Designing a helical minibinder for a Flavobacteriaceae lipoprotein

The binder covers a largely helical surface where hydrophobic side chains lie among polar and charged ones. That surface belongs to a lipoprotein from a Flavobacteriaceae bacterium, and the sequence shown may be a single domain of it.

Target sequence: MKKLILITLIFVAFSSCSNMESDAQKACELIAETAELMPEVIQLGLKSSFGDEESKKEAYKKLSKVKSKMESMALELAIINKKYDEDEFQAYLLDNCETAKNLKEIGEAFGDSLENN

Starting binder, with three helices: DEELEESVEKFLEALEELLEELEALEEAASPSGNPPFRLFIRGFKSFLKSMFQAITEIIEENNGQLTEETIEEAIEQVEKYIEEYEKYLYKDN

This is the structural model for those sequences.
Amino acid sequence: MKKLILITLIFVAFSSCSNMESDAQKACELIAETAELMPEVIQLGLKSSFGDEESKKEAYKKLSKVKSKMESMALELAIINKKYDEDEFQAYLLDNCETAKNLKEIGEAFGDSLENN
Amino acid sequence: DEELEESVEKFLEALEELLEELEALEEAASPSGNPPFRLFIRGFKSFLKSMFQAITEIIEENNGQLTEETIEEAIEQVEKYIEEYEKYLYKDN
């Protein structure tokens, strides 16, 4: 009885102390993997639209797989994001995640100045 | 050429589907509608939207005519967009 209560308290304390740092690292990895797949998605879009019919079909199958992977990573990221205050978590990511900083700059470089669609 | 027109239409449709998927992911990823997570997805959206506009401008400058030269120019523009994206993505801070 006492040992089980003590073990439970240790797990709760451990979770509380390091959750944001380790979750931010996981989120950063998910963001980086998603960002690195974007060129491949676009190139597969080109291949699925141009070329002979066999090449188009092959590219479309690969594109579907890559899109499914990106969707899975985005759902995982959403679960992490729900655990925290979003303003605080974003600020932490921008301070501690190179890819998050670079994606913010990508948004600014390619048309973020209007802040619309 | 009819085949080239179909190929360009399929590519532009693929970009629109990707934009729609990013919007759906943004909606799913924001538990309260809070904008912080949306900032990262908006980077992808701004990039794709800018590329889509650049491609349609190339086509419009040729009176909507899709010659092999116009298609090569559009594909080259796509590749330039990817190159620029990768420069930002792998930039050291």
């Amino acid at each position: 009885m006492k040992k089980l209560i003590l073990i439970t308290l240790i797990f709760v304390a451990f979770s509380s102390c390091s959750n944001m740092e380790s979750d931010a690292q996981k989120a950063c990895e998910l963001i980086a993997e998603t960002a690195e797949l974007m060129p491949e998605v676009i190139q597969l879009g080109l291949k699925s639209s141009f070329g002979d019919e066999e090449s188009k079909k092959e590219a479309y199958k690969k594109l579907s797989k890559v899109k499914s992977k990106m969707e899975s990573m985005a759902l995982e990221l959403a679960i992490i994001n729900k655990k925290y205050d979003e303003d605080e978590f974003q600020a932490y990511l921008l301070d501690n995640c190179e890819t998050a900083k670079n994606l913010k700059e990508i948004g600014e470089a390619f048309g973020d100045s209007l802040e619309n669609n | 050429d009819e085949e080239l027109e179909e190929s360009v239409e399929k590519f532009l449709e693929a970009l629109e589907e990707l934009l729609e998927e990013l919007e759906a992911l943004e909606e799913a990823a924001s538990p309260s509608g809070n904008p912080p997570f949306r900032l990262f997805i908006r980077g992808f959206k701004s990039f794709l939207k800018s590329m889509f506009q650049a491609i349609t401008e190339i086509i419009e400058e040729n009176n909507g005519q899709l010659t092999e030269e116009t298609i090569e120019e559009a594909i080259e523009q796509v590749e330039k967009y990817i190159e620029e994206y990768e420069k930002y993505l792998y930039k050291d801070n």

All structures and changes in binding here come from computation, not experiment. Each trial mutates the current lead, which is initially the starting binder.

Trial 1. Binder Leu48, in helix 2, touches target Met38 and Ile42, while Ile71, in helix 3, meets target Phe50. What does L48I/I71F do? Prediction: Binding is essentially unchanged, and the lead stays. Ile48 keeps only Ile42 and Phe71 still meets Phe50, so the swaps probably offer little new hydrophobic contact.

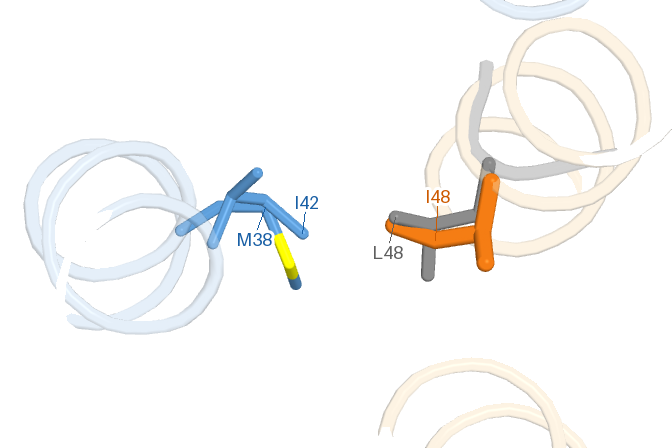
L48I beside target Met38 and Ile42, with the old side chain gray, the new one orange and target residues blue. In every panel, a dashed line is a polar contact in that particular model; the discussion ignores those that don't recur across predictions.

Trial 2. What if I71V alone shortens the binder side chain resting against target Phe50? Prediction: Binding is stronger, and this becomes the current lead. Val71 retains Phe50, and binder Lys10 gains a hydrogen bond to the backbone of target Ser48. The smaller side chain may let the neighboring helices settle more comfortably.

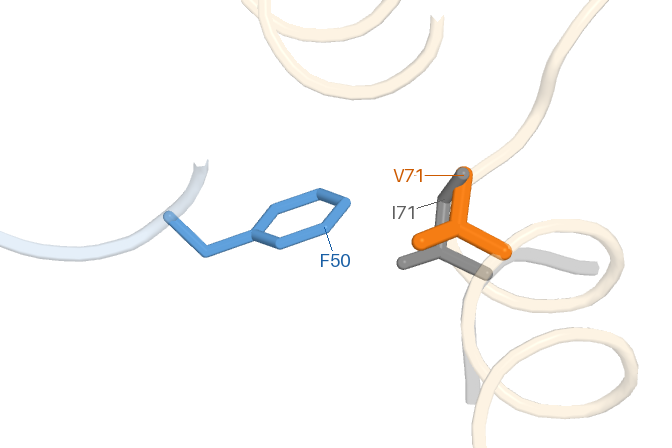
I71V beside target Phe50.

Trial 3. Asn93, the binder's terminal residue, has no steady target contact in this lead. Does N93Q matter? Prediction: Binding stays about level, and the mutation is dropped. The longer amide finds no lasting partner either.

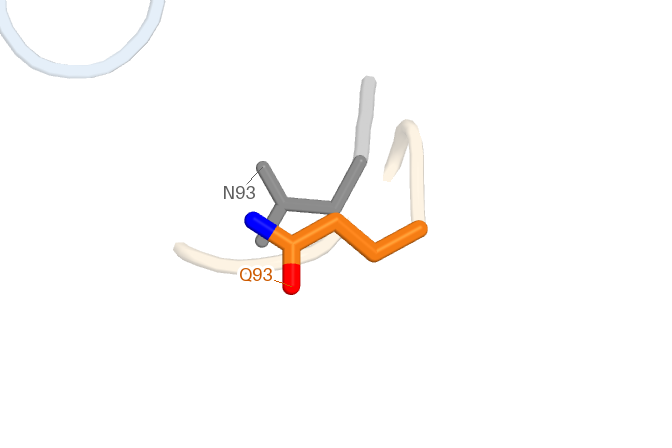
N93Q, with no target residue near enough to draw.

Trial 4. Binder Ser46, in helix 2, lies against target Gly107 and Phe110, and Val71 against target Phe50. How does S46L/V71Y fare? Prediction: The pair impairs binding and is discarded. Leu46 trades Phe110 for target Gly111, Tyr71 keeps Phe50, and binder Lys10 loses its hold on target Ser48 and Ser49. Added bulk may displace the helices, though either mutation could be responsible.

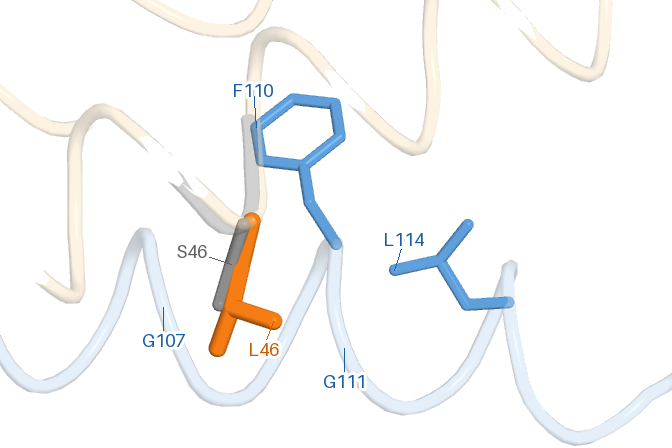
S46L near target Gly107, Phe110, Gly111 and Leu114.

Trial 5. Binder Ala29, at the end of helix 1, grazes target Ala78 and Lys82. What comes of A29Q? Prediction: Binding hardly shifts, so the lead stands. Gln29 only brushes Ala78. Binder Phe37 gains hydrophobic contacts while Lys10 loses its hydrogen bond, changes that may offset each other.

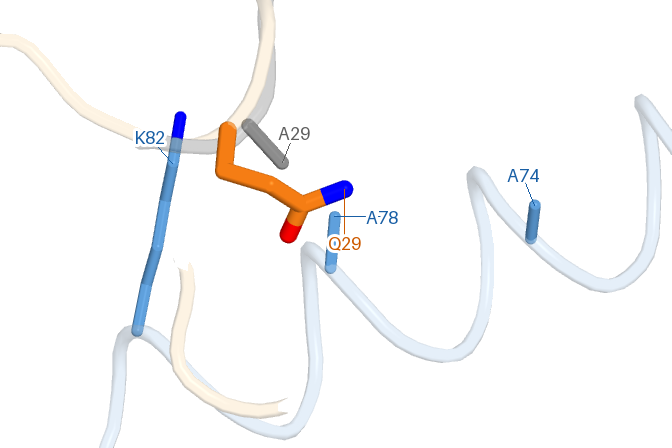
A29Q near target Ala74, Ala78 and Lys82.

Trial 6. Binder Phe11, in helix 1, sits against target Ile42, Gly45 and Leu46, and its backbone bonds to target Ser49. What happens with F11A? Prediction: Binding is far weaker, and the mutation is rejected. Ala11 keeps the hydrogen bond and touches Leu46 and Phe50, but loses Ile42 and Gly45. Binder Phe47 and Leu48 also lose target Met38. The ring probably fills the space over the glycine, which a methyl group cannot do.

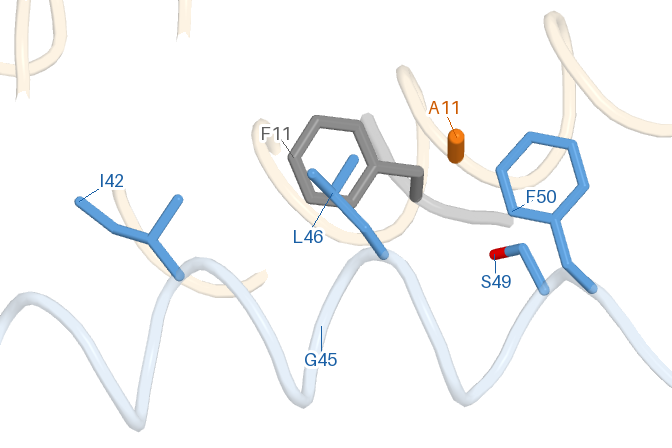
F11A among target Ile42, Gly45, Leu46, Ser49 and Phe50.

Trial 7. Binder Pro35, in a loop, touches target Glu86, and Phe44, in helix 2, nestles among target Thr34, Ala35, Met38 and Leu103. What is the effect of P35S/F44M? Prediction: This is a better predicted binder and takes the lead. Met44 keeps the same partners, Ser35 makes only glancing contacts, and binder Leu18 now reaches target Met38 and Val41. Flexible methionine may fit this hydrophobic patch more easily, but the loop change could equally contribute.

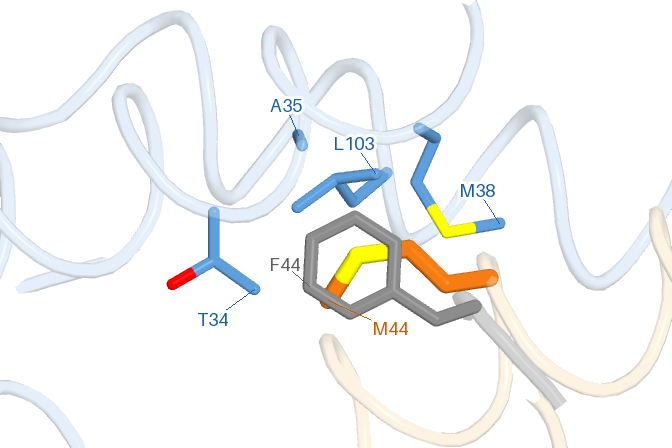
F44M among target Thr34, Ala35, Met38 and Leu103.

Trial 8. The binder's loop residue Pro36 contacts target Glu86, Phe89 and Gln90, and Leu39, in helix 2, contacts target Leu94 and Lys104. Where does P36S/L39Q lead? Prediction: Binding is much the same, and neither mutation is kept. Ser36 retains only Gln90, while Gln39 gives up Leu94 and hydrogen bonds to Gln90. The polar gain may balance the lost packing.

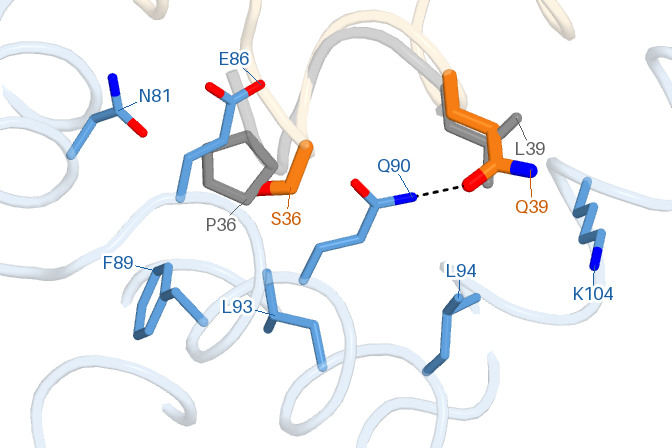
P36S/L39Q near target Glu86, Phe89, Gln90, Leu94 and Lys104.

Trial 9. Binder Glu84, in helix 3, leans on target Phe110. What does an aromatic ring do there, in E84Y? Prediction: It is computed to be neutral and is left out. Tyr84 only skims Phe110, so the rings apparently fail to stack.

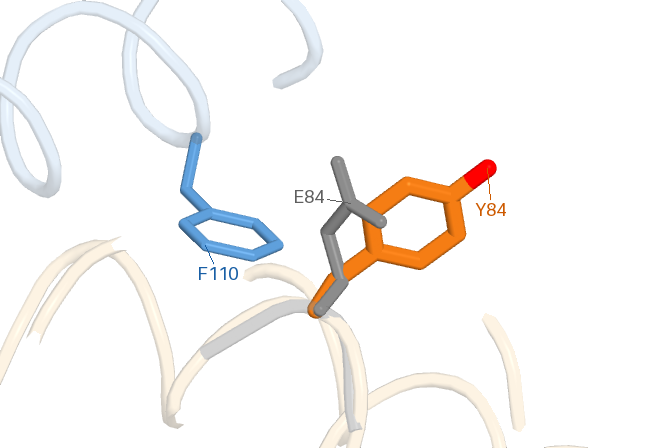
E84Y beside target Phe110.

Trial 10. Binder Leu25, in helix 1, touches target Ala74. Tyr88, in helix 3, covers target Glu105, Ile106 and Ala109, and its backbone bonds to target Asn102. How does L25D/Y88W compare? Prediction: There is no clear change in binding, and the lead holds. Asp25 scarcely reaches Ala74, while Trp88 keeps the packing without the hydrogen bond. Both losses seem tolerable, unless the larger ring compensates.

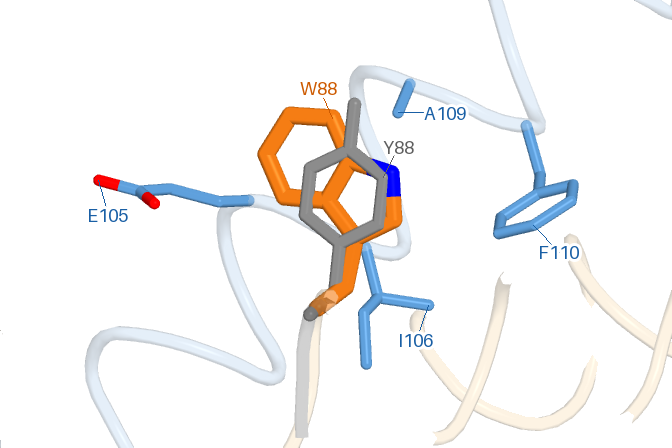
Y88W near target Glu105, Ile106, Ala109 and Phe110.

Trial 11. Binder Pro36 still contacts target Glu86, Phe89 and Gln90, and Tyr88 still meets target Asn102, Glu105, Ile106 and Ala109. What about P36A/Y88M? Prediction: The pair is predicted to improve binding and becomes the current lead. Ala36 keeps proline's partners and adds a backbone hydrogen bond to target Asn81. Met88 preserves the packing but loses the Asn102 bond. Alanine may free the loop's backbone while keeping contacts that serine lost, though neither mutation is tried alone.

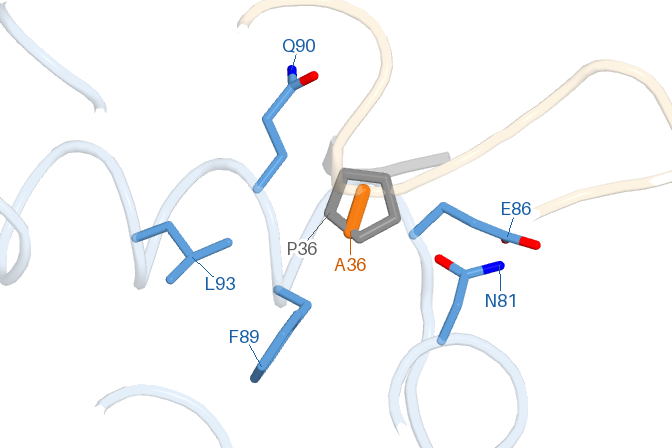
P36A near target Asn81, Glu86, Phe89 and Gln90.

Trial 12. Binder Lys10, in helix 1, bonds to the backbone of target Ser48 and rests on Ser49. What follows from K10N? Prediction: Binding is about equal, and lysine stays. The shorter Asn10 loses the bond and only grazes Ser49, suggesting that this bond contributes little by itself.

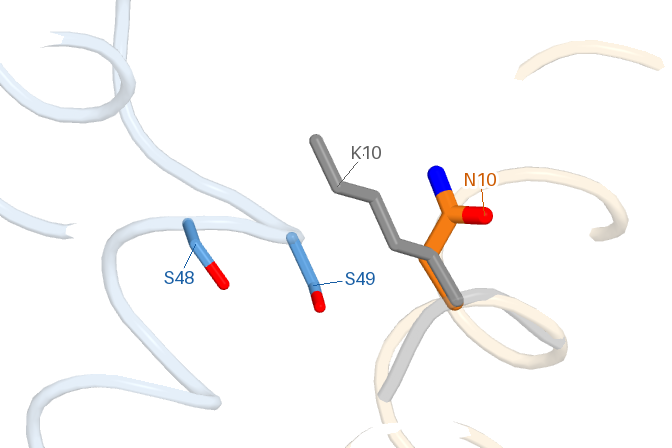
K10N near target Ser48 and Ser49.

Trial 13. Binder Ser46 lies against target Gly107 and Phe110. How does S46N perform? Prediction: Binding is not appreciably altered, so serine remains. Asn46 keeps both partners, adds target Gly111 and bonds to the Gly107 backbone, while binder Gln53 loses target Leu114. The new bond may merely replace one made with water.

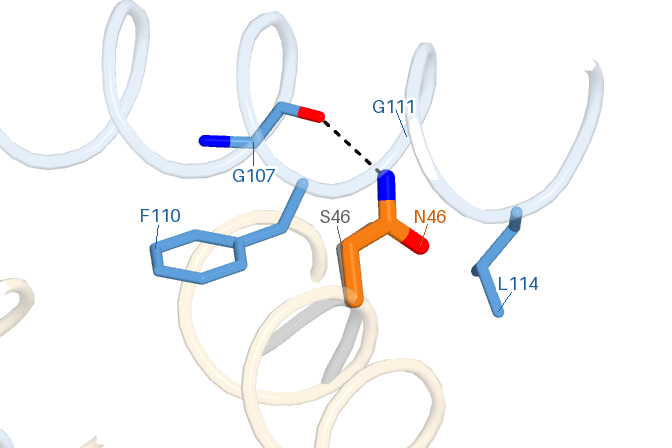
S46N near target Gly107, Phe110, Gly111 and Leu114.

Trial 14. Binder Leu25 touches target Ala74, and Gly43, in helix 2, lies just within reach of target Leu103, Ile106 and Gly107. What results from L25H/G43V? Prediction: The combination is computed to be unfavorable and is set aside. His25 leaves Ala74 and only brushes target Glu71. Val43 presses against glycine's neighbors, and binder Lys10 and Leu22 lose contacts. Valine may wedge the helices apart, but histidine's share is unknown.

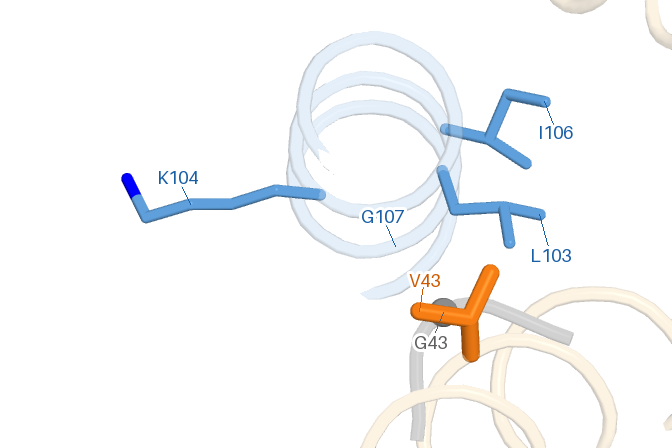
G43V near target Leu103, Lys104, Ile106 and Gly107.

Trial 15. Binder Glu72, in helix 3, makes no lasting target contact. Does reversing its charge with E72K register? Prediction: Binding is effectively the same, and the lead is retained. Lys72 also stays clear of the target, which likely explains the indifference.

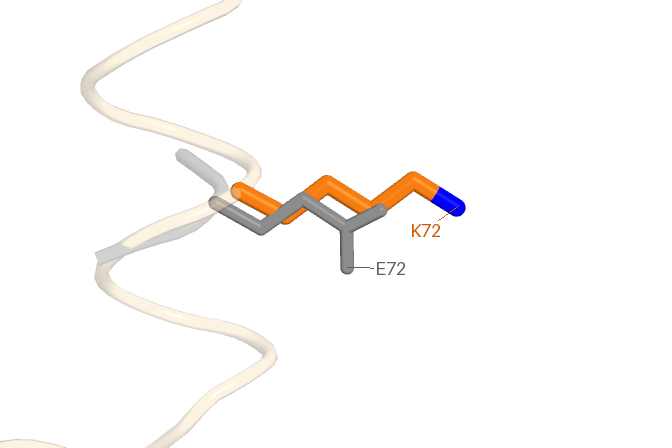
E72K, with no target residue close enough to show.

Trial 16. The backbone of binder Ala29 now bonds to target Asn81, and Val78, in helix 3, lightly touches target Ile42 and Leu46. What does A29L/V78S bring? Prediction: The result is an equivalent predicted binder, which is not adopted. Leu29 keeps the bond and adds target Leu77 and Ala78, while Ser78 has no steady contact. Gains and losses may cancel.

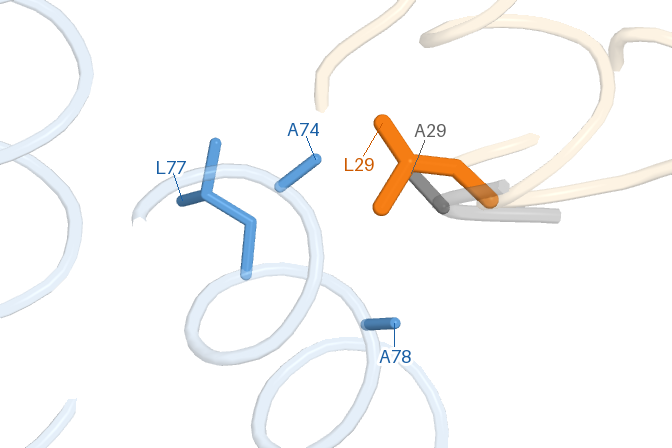
A29L near target Ala74, Leu77 and Ala78.

Trial 17. In helix 1, binder Ser7 bonds to the backbone of target Ser49 and touches Phe50, while Ala28 grazes target Ala78. What is the outcome of S7P/A28I? Prediction: Binding barely moves, and the lead carries on. Pro7 keeps Phe50 but lacks the hydroxyl for the bond. Ile28 reaches target Ala74 and Leu75, perhaps making up the difference.

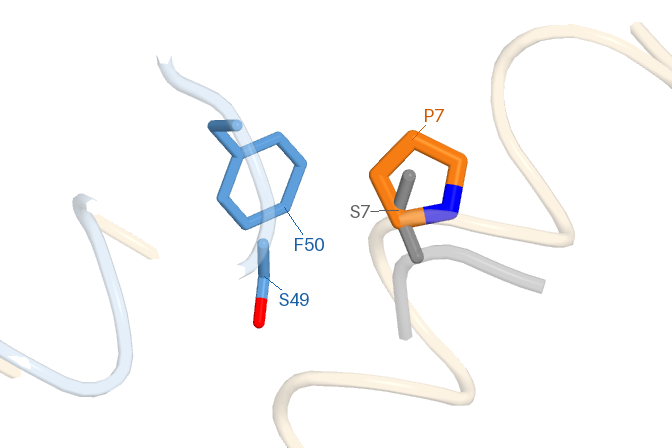
S7P beside target Ser49 and Phe50.

Trial 18. Binder Leu25 touches target Ala74, and Ile75, in helix 3, meets target Leu46 and Phe50. How does L25D/I75V turn out? Prediction: It is a poorer predicted binder and is not kept. Asp25 hardly reaches Ala74, Val75 loses Phe50 and only skims Leu46, and binder Ala36 loses its bond to target Asn81. Since L25D was tolerated alongside Y88W, shortening Ile75 is a plausible cause, though the partners and the lead differ.

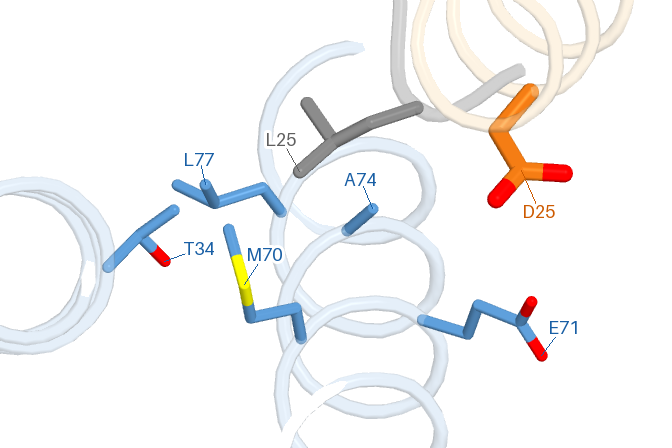
L25D near target Met70, Glu71, Ala74 and Leu77.

Trial 19. In this lead, binder Asn93 touches target Lys101, bonds to target Asn102, and bonds through its backbone to target Glu98. What does N93Q do here? Prediction: Binding is about the same, and asparagine stays. Gln93 holds none of those contacts steadily, suggesting a mobile tail that contributes little.

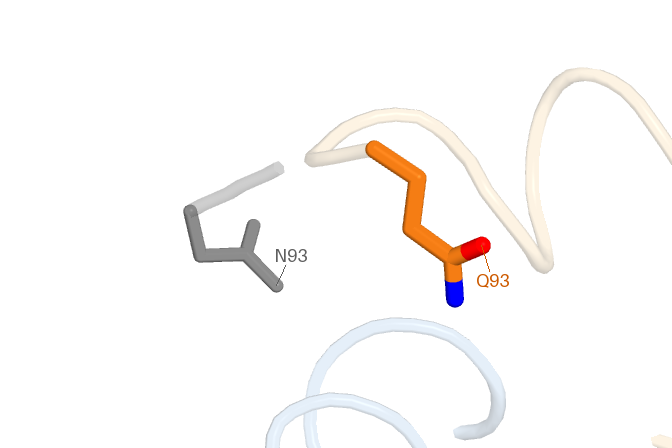
N93Q, with the old binder overlaid on the new pose and no target residue near enough to draw.

The best design overall is the lead from trial 11, carrying P35S/P36A/F44M/I71V/Y88M. Its predicted binding is far stronger than the starting binder's, and its interface is modelled with confidence.

Final binder: DEELEESVEKFLEALEELLEELEALEEAASPSGNSAFRLFIRGMKSFLKSMFQAITEIIEENNGQLTEETVEEAIEQVEKYIEEYEKMLYKDN

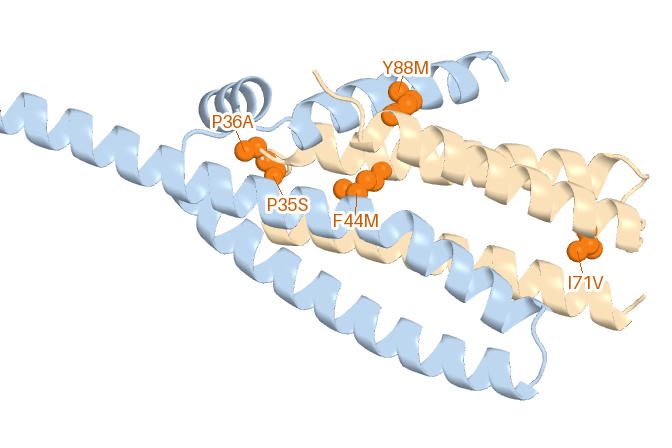
The whole final complex, with the target pale blue, the binder pale orange and side chains that differ from the start as orange spheres.

What does this target want from a binder? The predictions favor well-fitted hydrophobic side chains. The clearest case is a large residue, phenylalanine here, at binder position 11 over target Ile42, Gly45 and Leu46. Near target Phe50, they favor compact valine at binder position 71 and, less certainly, isoleucine at 75.

They also favor methionine at binder positions 44 and 88, against target Met38 and Leu103 and target Ile106 and Ala109 respectively, with serine and alanine replacing the loop prolines at 35 and 36. These arrived in pairs, so their individual value is unresolved. Binder Phe37, Phe40, Phe47, Tyr85 and Leu89 make further hydrophobic contacts in the model but are never varied.

The predictions argue most strongly against shrinking binder Phe11 to alanine. They also suggest caution with bulky hydrophobic residues at binder positions 43 and 46, facing target Gly107, although that evidence comes from paired mutations. Gaining or losing a peripheral hydrogen bond generally makes little computed difference.